The target is UPF0102 protein Synpcc7942_0312 from Synechococcus elongatus.

Target sequence: MQVIDLPLDRAGEALVAAWCRDRRLEVLAERWHCRWGELDLVTQEDSALRFIEVKTRRQTGWDQSGLLAIGPAKQRCLSRAAACYLASLGNQAAVACRFDVALVRYRSEPSAAAVKVAAWGQGYLELWCYLPDAFSAVESGW

Starting minibinder sequence: MDKEIKEYLETFKELIEDIRRYIERFENSSDPDEREDALIMIKFNIKLFKEIMRQFISYLRRQ

Here is the predicted structure of the unmutated complex.
């Protein structure tokens, strides 16, 4: 997967989507929008859905740009978007779903441990960490 | 020191400091919503720490 010409965030999402396909996860949607929010990736393994939030960082390790975790407000937005997605499927019995987080980082040289890498800019984007079941759906008012 | 090892250790320091800060927010707040948000973030950072530690141990075994 060549992501060299995409904006950083889009390149990170494309990298993770390609990694999902390598692992035989069906990618049902990318950048799925509803009026309440957006889902980066919706994937399916057997009958279970994975809502994957892709966090792409230009820097690695400790940095000043923010937290590795997804804050509560974002978790609430993702929960609302997931509810919209499930509603769009009609009366599908509650398939098992979870929220996963994929951490993508930029490096001048890919790490030896990287599981998925693509050239981007003057270096590489790599899937650095994949956190299954990172958080539970958070109730929020519409 | 191996550059990769150094990056893992710095990440652990970040996560520990974030957990400490959210514990303090829980302790210092009387707002139920702020306390709940702090607990959510403590839980999230612990999950993240565990996963990154698993990767780190795996990396060390391959050295």
């Amino acid at each position: 997967m060549q992501v060299i010409d995409l904006p950083l965030d889009r390149a990170g999402e494309a990298l993770v989507a390609a990694w999902c396909r390598d692992r035989r996860l069906e990618v049902l949607a990318e950048r799925w929008h509803c009026r309440w929010g957006e889902l980066d990736l919706v994937t399916q393994e057997d009958s279970a859905l994975r809502f994957i939030e892709v966090k792409t960082r230009r820097q690695t390790g400790w940095d000043q740009s923010g937290l590795l975790a997804i804050g509560p407000a974002k978790q609430r937005c993702l929960s609302r978007a997931a509810a919209c997605y499930l509603a769009s499927l009609g009366n599908q019995a509650a398939v098992a779903c979870r929220f996963d987080v994929a951490l993508v980082r930029y490096r001048s040289e890919p790490s030896a441990a990287a599981v998925k890498v693509a050239a981007w800019g003057q270096g590489y984007l790599e899937l650095w960490c994949y956190l299954p079941d990172a958080f539970s759906a958070v109730e929020s008012g519409w | 020191m191996d550059k990769e090892i150094k990056e893992y250790l710095e990440t652990f320091k970040e996560l520990i400091e974030d957990i400490r800060r959210y514990i303090e927010r829980f302790e210092n707040s009387s707002d139920p919503d702020e306390r709940e948000d702090a607990l959510i973030m403590i839980k999230f950072n612990i999950k993240l720490f565990k996963e990154i530690m698993r990767q780190f141990i795996s990396y060390l075994r391959r050295q």

None of these binders was made or assayed, so every structure and outcome here is a computed prediction.

## Step 1: p.Glu7Arg/p.Glu14Trp/p.Gln55Ser

On binder helix 1, Glu7 forms salt bridges with target Arg105 and Arg107, and Glu14 grazes target Gly61, Trp62 and Leu68. On binder helix 2, Gln55 hydrogen-bonds to the backbone of target Trp128. The variant ranks far worse than the starting design, which remains the current lead. It cannot be placed reliably on the target, so its contacts are unknown. Repulsion between arginines is plausible, but the mutations are not separated.

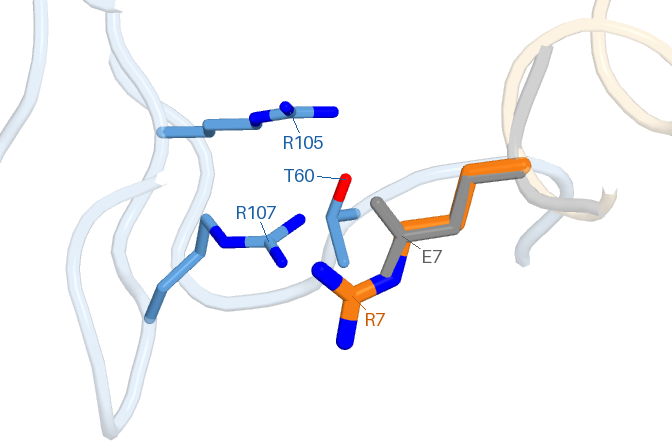
Position of p.Glu7Arg with the variant overlaid on the starting pose, showing the old side chain in gray, the new in orange, and target Thr60, Arg105 and Arg107 in blue. Dashes in these pictures mark polar contacts in a single prediction; the text goes by what most predictions agree on, which may be fewer bonds.

## Step 2: p.Glu51His

Glu51, on binder helix 2, rests against target Leu131. With histidine here the design ranks better and becomes the current lead. His51 keeps that contact, lies against target Tyr130 and hydrogen-bonds to its backbone. The ring probably suits this strand because it offers both a flat packing surface and a hydrogen-bond donor.

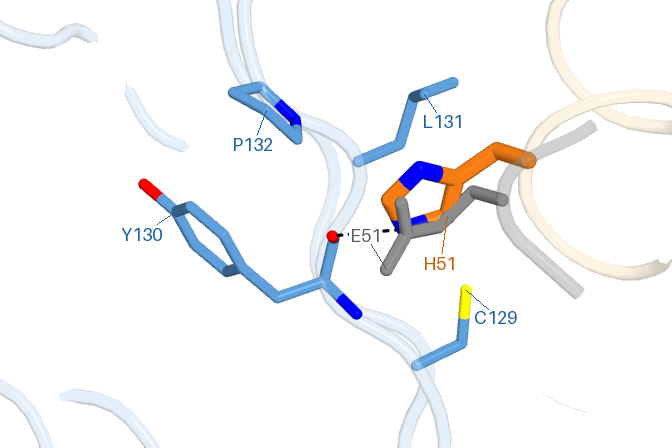
The site of p.Glu51His, with target Cys129, Tyr130, Leu131 and Pro132.

## Step 3: p.Asp37Glu/p.His51Phe/p.Ile52Leu

Along binder helix 2, Asp37 touches target Pro72 and pairs with target Arg76, His51 engages target Tyr130 and Leu131, and Ile52 meets target Trp128 and Cys129. This combination ranks worse than the current lead. Leu52 keeps the same partners, but Glu37 loses the salt bridge, and Phe51 spreads over target Cys129 to Pro132 without the backbone hydrogen bond. Broader packing apparently fails to replace those polar interactions.

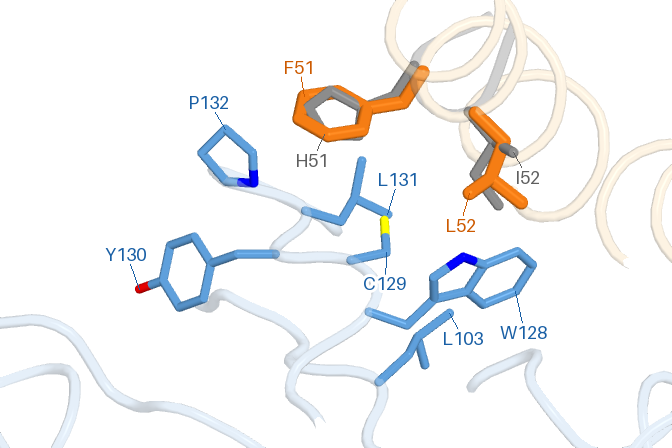
Mutations p.His51Phe/p.Ile52Leu beside target Leu103 and Trp128 through Pro132.

## Step 4: p.Lys3Glu

Lys3, near the start of binder helix 1, only brushes target Arg107. Reversing its charge leaves the ranking about the same, and the mutation is not kept. Glu3 finds no lasting partner, which suggests the position is too peripheral for charge to matter much.

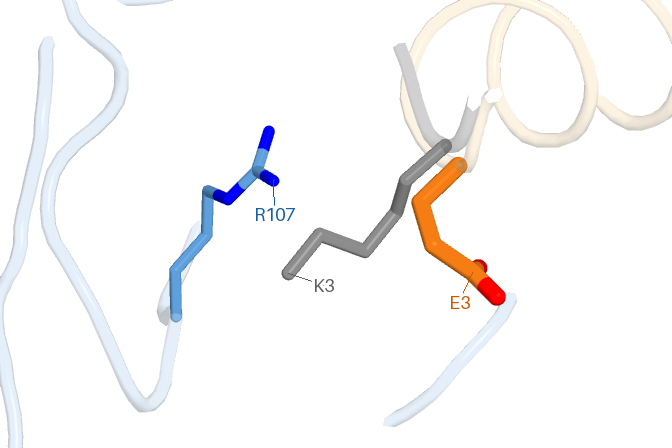
The site of p.Lys3Glu, with target Arg107.

## Step 5: p.Lys43Gln

Lys43, on binder helix 2, has no persistent contact with the target. The variant ranks about level with the current lead, which stays. Gln43 also remains clear of the target, probably explaining why removing the charge has little effect.

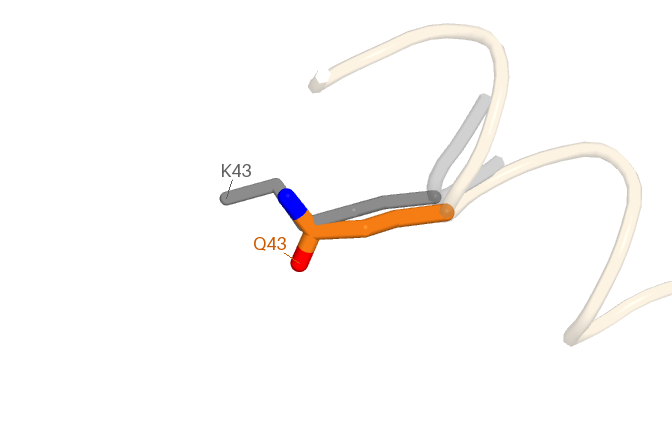
Mutation p.Lys43Gln, with no target residue near enough to draw.

## Step 6: p.Glu7Arg/p.Glu36Tyr/p.Ile40Met

Binder Glu7 pairs with target Arg105. On binder helix 2, Glu36 has no regular partner and Ile40 skims target Gln75. The result ranks far worse. Arg7 sits near the like charge of target Arg107, Tyr36 reaches target Ser140 to Trp142, and Met40 makes no lasting contact. Binder Glu4, Tyr8 and Thr11 all lose target Trp128, suggesting that repulsion displaces helix 1.

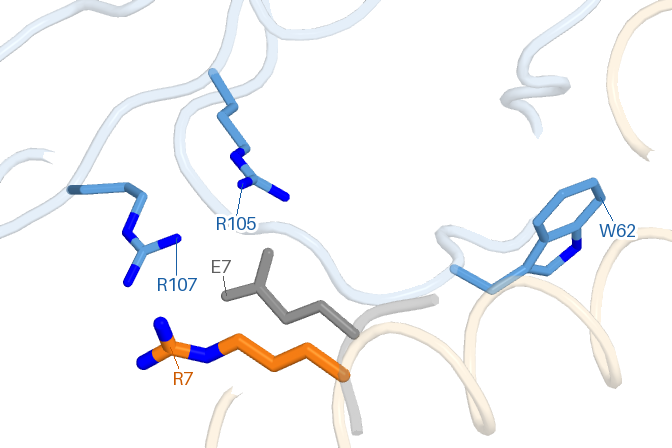
Mutation p.Glu7Arg near target Trp62, Arg105 and Arg107.

## Step 7: p.Asp33Tyr/p.Ile40Tyr/p.Leu48Phe

On binder helix 2, Asp33 lies clear of the target, Ile40 grazes target Gln75, and Leu48 leans on target Leu131. The aromatic replacements rank worse. Tyr33 stays unengaged, Tyr40 hydrogen-bonds to target Gln75 and touches target Trp142, and Phe48 adds target Leu68, Val101 and Leu103. Binder Ile52 loses target Trp128, so the added bulk may shift the helix, though the contacts give no clear explanation.

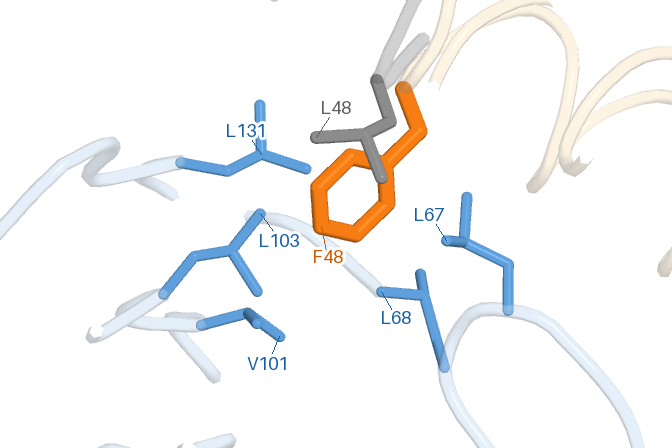
Mutation p.Leu48Phe among target Leu67, Leu68, Val101, Leu103 and Leu131.

## Step 8: p.Glu4Arg/p.Glu14Ala/p.Asp18Val

On binder helix 1, Glu4 bridges target Arg105 and Arg107 and hydrogen-bonds to target Trp128. Binder Glu14 brushes target Trp62 and Ser65, while Asp18 meets target Leu68. Together the mutations rank worse. Arg4 finds target Ser111 and Glu126 but lies near both arginines, Ala14 touches target Gln64, and Val18 disengages. Binder Tyr8 and Thr11 leave target Trp128, possibly through another charge mismatch.

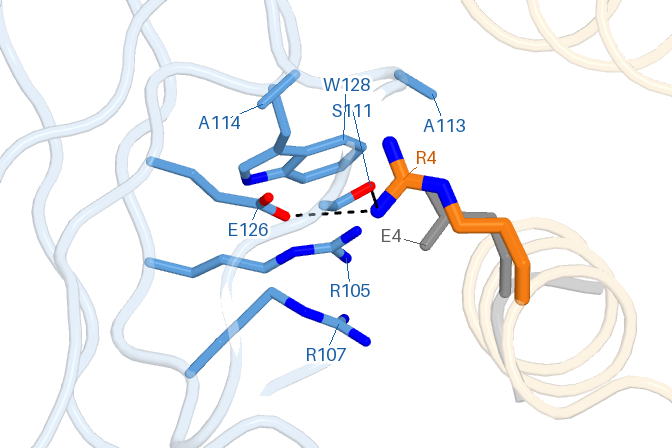
Mutation p.Glu4Arg with target Arg105, Arg107, Ser111, Glu126 and Trp128.

## Step 9: p.Glu4Ala/p.Asp18Glu/p.Phe44Tyr

Binder Glu4 holds target Arg105, Arg107 and Trp128, and Asp18 touches target Leu68. Phe44, on binder helix 2, nestles against target Ile70, Ala134 and Phe135. The ranking is essentially unchanged, so the current lead stays. Ala4 loses its partners, while Glu18 hydrogen-bonds to target Ser65 and the Gly66 backbone, and Tyr44 to the target's Leu68 backbone. Binder Glu7 also picks up target Arg107. These gains may offset the loss.

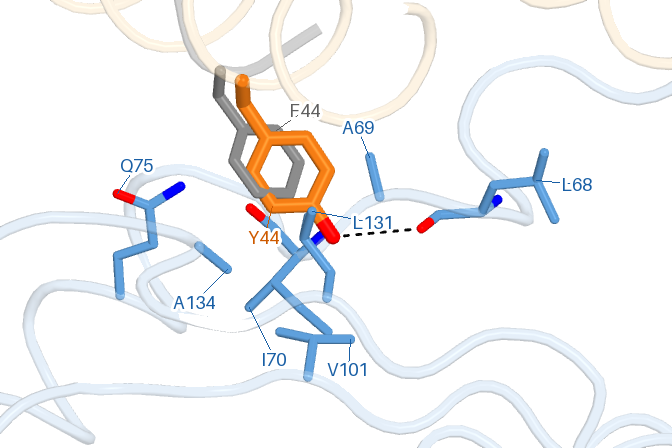
Mutation p.Phe44Tyr beside target Leu68, Ala69, Ile70, Leu131 and Ala134.

## Step 10: p.Phe44Tyr

Binder Phe44, seated against target Ile70, Ala134 and Phe135, now changes alone. The variant ranks about the same and is not retained. Tyr44 preserves that packing, adds target Ala69 and hydrogen-bonds to the target's Ile70 backbone. The new bond may only repay the cost of taking a hydroxyl out of water.

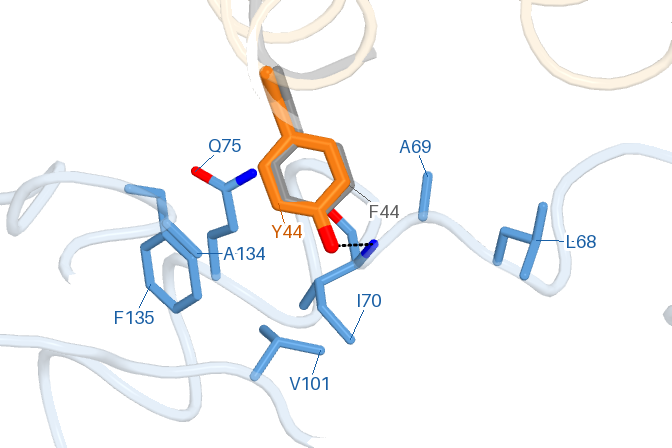
Mutation p.Phe44Tyr with target Ala69, Ile70, Ala134 and Phe135.

## Step 11: p.Asp18Asn/p.Phe44Asn/p.Gln55Arg

Binder Asp18 touches target Leu68, Phe44 covers the nonpolar patch around target Ile70, and Gln55 bonds to the target's Trp128 backbone. This set ranks far worse. Asn18 disengages, while Arg55 keeps the backbone bond. Asn44 bonds to the target's Ile70 backbone but gives up the ring's packing, and binder His51 and Ile52 also lose contacts. Uncovering the patch is a likely cause, though it is not isolated.

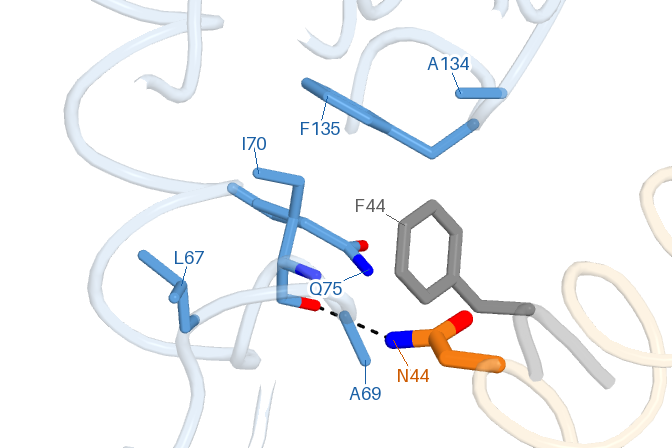
Mutation p.Phe44Asn facing target Ala69, Ile70, Ala134 and Phe135.

## Step 12: p.Thr11Ala/p.Glu14Gln/p.Phe44Tyr

Thr11, on binder helix 1, rests on target Trp128, and Glu14 skims target Trp62 and Ser65. Binder Phe44 contacts target Ile70, Ala134 and Phe135. The design ranks better, and all three mutations enter the current lead.

Ala11 touches both target Trp62 and Trp128, and Gln14 lies along target Trp62, Asp63, Gln64 and Leu68. Tyr44 hydrogen-bonds to the backbone of target Leu68 and Ile70, while binder Glu7 gains a hydrogen bond to target Trp62. A smaller residue at 11 and a neutral one near target Asp63 may let helix 1 settle against this loop. Since Tyr44 alone makes little difference, the gain seems to need one or both helix 1 mutations.

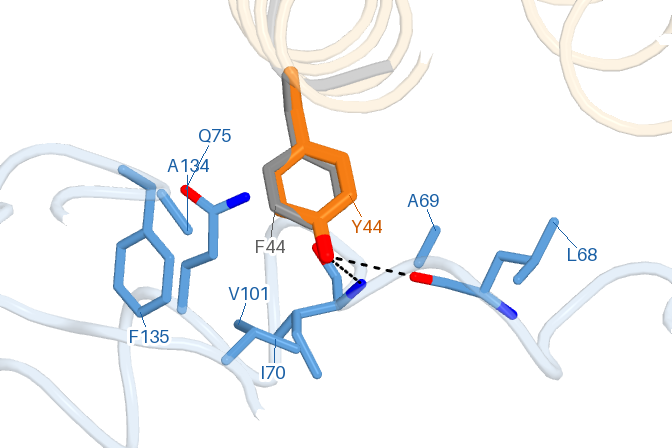
Mutation p.Phe44Tyr amid target Leu68, Ala69, Ile70, Ala134 and Phe135.

## Step 13: p.Asp18Lys

Binder Asp18 now only grazes target Ser65. Lysine here ranks worse than the current lead. Lys18 makes glancing contact with target Gln64, Ser65 and Ala69. Binder Glu7 loses its hydrogen bond to target Trp62 and Gln14 loses target Leu68, so the cost may be indirect, through the seating of helix 1.

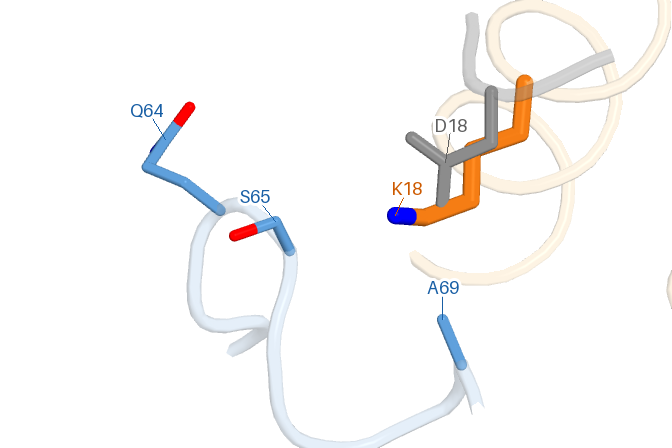
Mutation p.Asp18Lys near target Gln64, Ser65 and Ala69.

## Step 14: p.Tyr8Leu

Tyr8, on binder helix 1, lies against target Trp128. The leucine variant ranks worse. Leu8 still reaches that tryptophan, but binder Glu7 loses its hydrogen bond to target Trp62 and Ile52 leaves target Cys129. The larger ring may help position both helices.

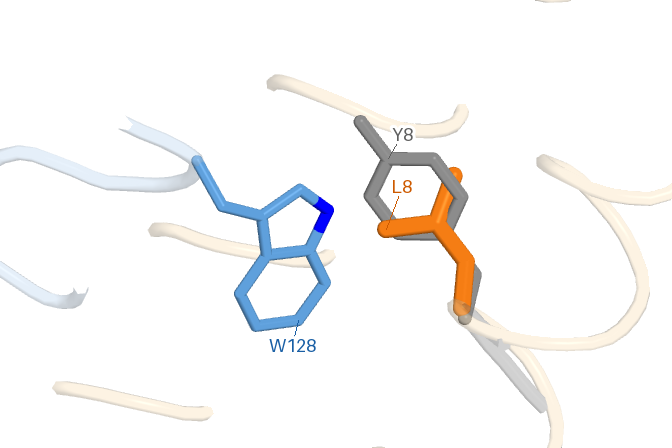
Mutation p.Tyr8Leu against target Trp128.

## Step 15: p.Glu4Ala/p.Gln14Glu/p.Asp18Lys

Binder Glu4 engages target Arg105, Arg107 and Trp128, Gln14 lines the target's Trp62 loop, and Asp18 brushes target Ser65. The combination ranks far worse. Ala4 has no stable partner, and Glu14 keeps only target Trp62. Lys18 gains a salt bridge to target Asp63, apparently too little to compensate.

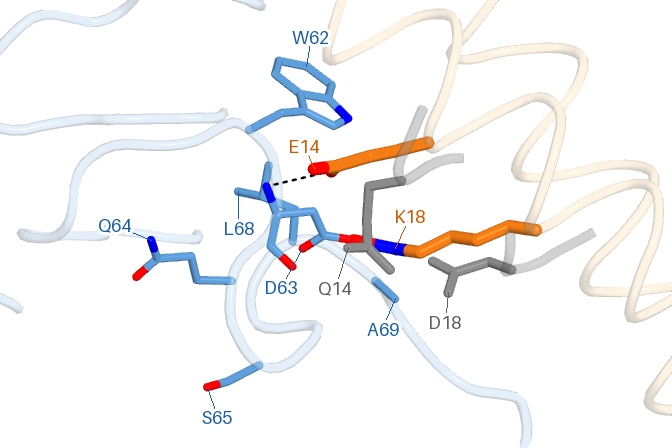
Mutations p.Gln14Glu/p.Asp18Lys beside target Trp62 through Ser65, Leu68 and Ala69.

## Step 16: p.Glu4Ala

Binder Glu4, the partner of target Arg105, Arg107 and Trp128, is replaced alone. This single mutation ranks far worse. Ala4 merely skims target Ala113, and binder Glu7 trades its bonds to target Arg57 and Trp62 for one to Arg107. This lead seems to need both glutamates to serve the arginine cluster. The same mutation is tolerated in step 9, so its cost probably depends on the surrounding sequence.

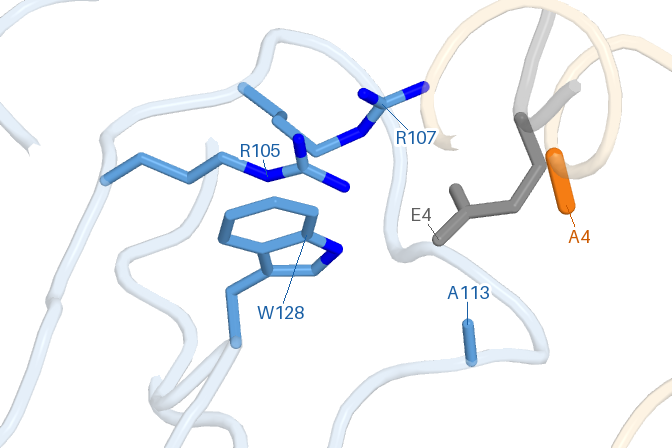
Mutation p.Glu4Ala with target Arg105, Arg107, Ala113 and Trp128.

## Step 17: p.Glu7Met

Binder Glu7 forms salt bridges with target Arg57 and Arg105 and hydrogen-bonds to target Trp62. With methionine, the design ranks far worse. Met7 lies against target Trp62, Arg105 and Trp128 but makes none of those polar bonds, and binder Glu4 loses its hydrogen bond to target Trp128. Filling the space appears insufficient without the negative charge.

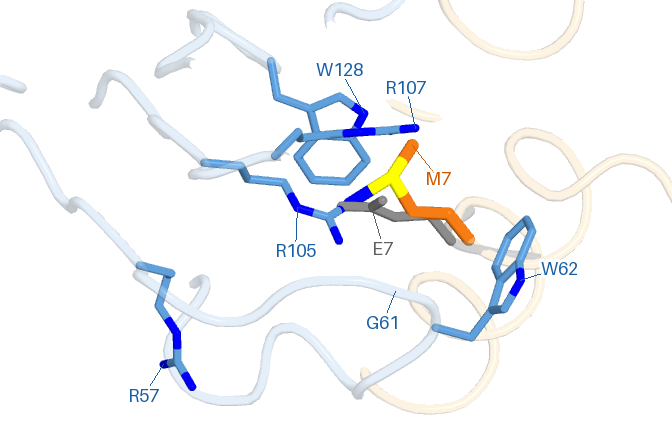
Mutation p.Glu7Met among target Arg57, Trp62, Arg105, Arg107 and Trp128.

## Step 18: p.Lys3Glu/p.Glu4Ala/p.Tyr8Leu

Binder Lys3 has no regular partner, Glu4 pairs with target Arg105 and Arg107, and both Glu4 and Tyr8 contact target Trp128. The variant ranks far worse. None of the new residues holds a contact, and binder Glu7 again loses its bonds to target Arg57 and Trp62. An acid at position 3 apparently cannot substitute for one at 4.

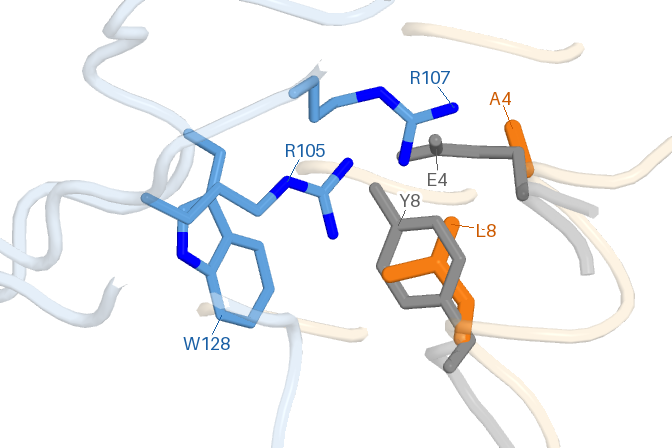
Mutations p.Glu4Ala/p.Tyr8Leu with target Arg105, Arg107 and Trp128.

## Final design

The best design is the lead from step 12, carrying p.Thr11Ala/p.Glu14Gln/p.Phe44Tyr/p.Glu51His. It ranks far better than the start, and its interface is predicted with confidence.

Final sequence: MDKEIKEYLEAFKQLIEDIRRYIERFENSSDPDEREDALIMIKYNIKLFKHIMRQFISYLRRQ

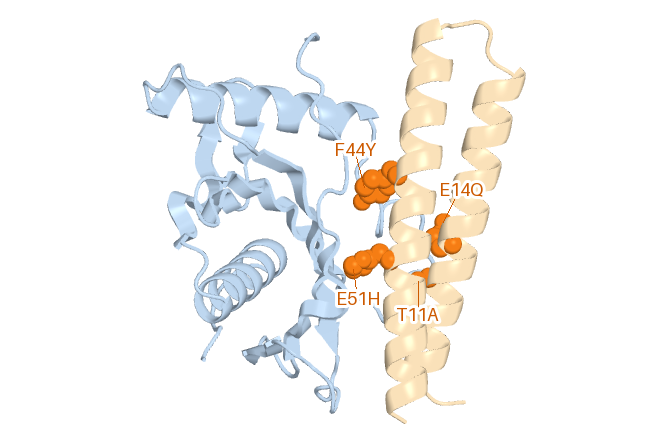
The whole final complex, with the target in pale blue, the binder in pale orange and the side chains that differ from the start as orange spheres.

## What the predictions favor

On binder helix 1, the predictions favor glutamates at 4 and 7, facing target Arg57, Arg105 and Arg107. They prefer tyrosine to leucine at 8, against target Trp128. A small Ala11 and a neutral Gln14 fit the target's Trp62 loop, although their benefit is seen only in combination with Tyr44.

On binder helix 2, they favor an aromatic ring at 44, over target Ile70, Ala134 and Phe135, and histidine at 51, bonding to the target's Tyr130 backbone. The best model also keeps binder Asp37 paired with target Arg76, nonpolar side chains at 41, 48 and 52, and hydrogen bonds from Lys47 and Gln55 to the target backbone.

The changes to avoid are those found in poorly ranked designs: arginine at binder positions 4 or 7, removal of either acid, lysine at 18, a small polar residue at 44, and several added aromatics along helix 2. Extra packing does not appear to make up for lost salt bridges and hydrogen bonds.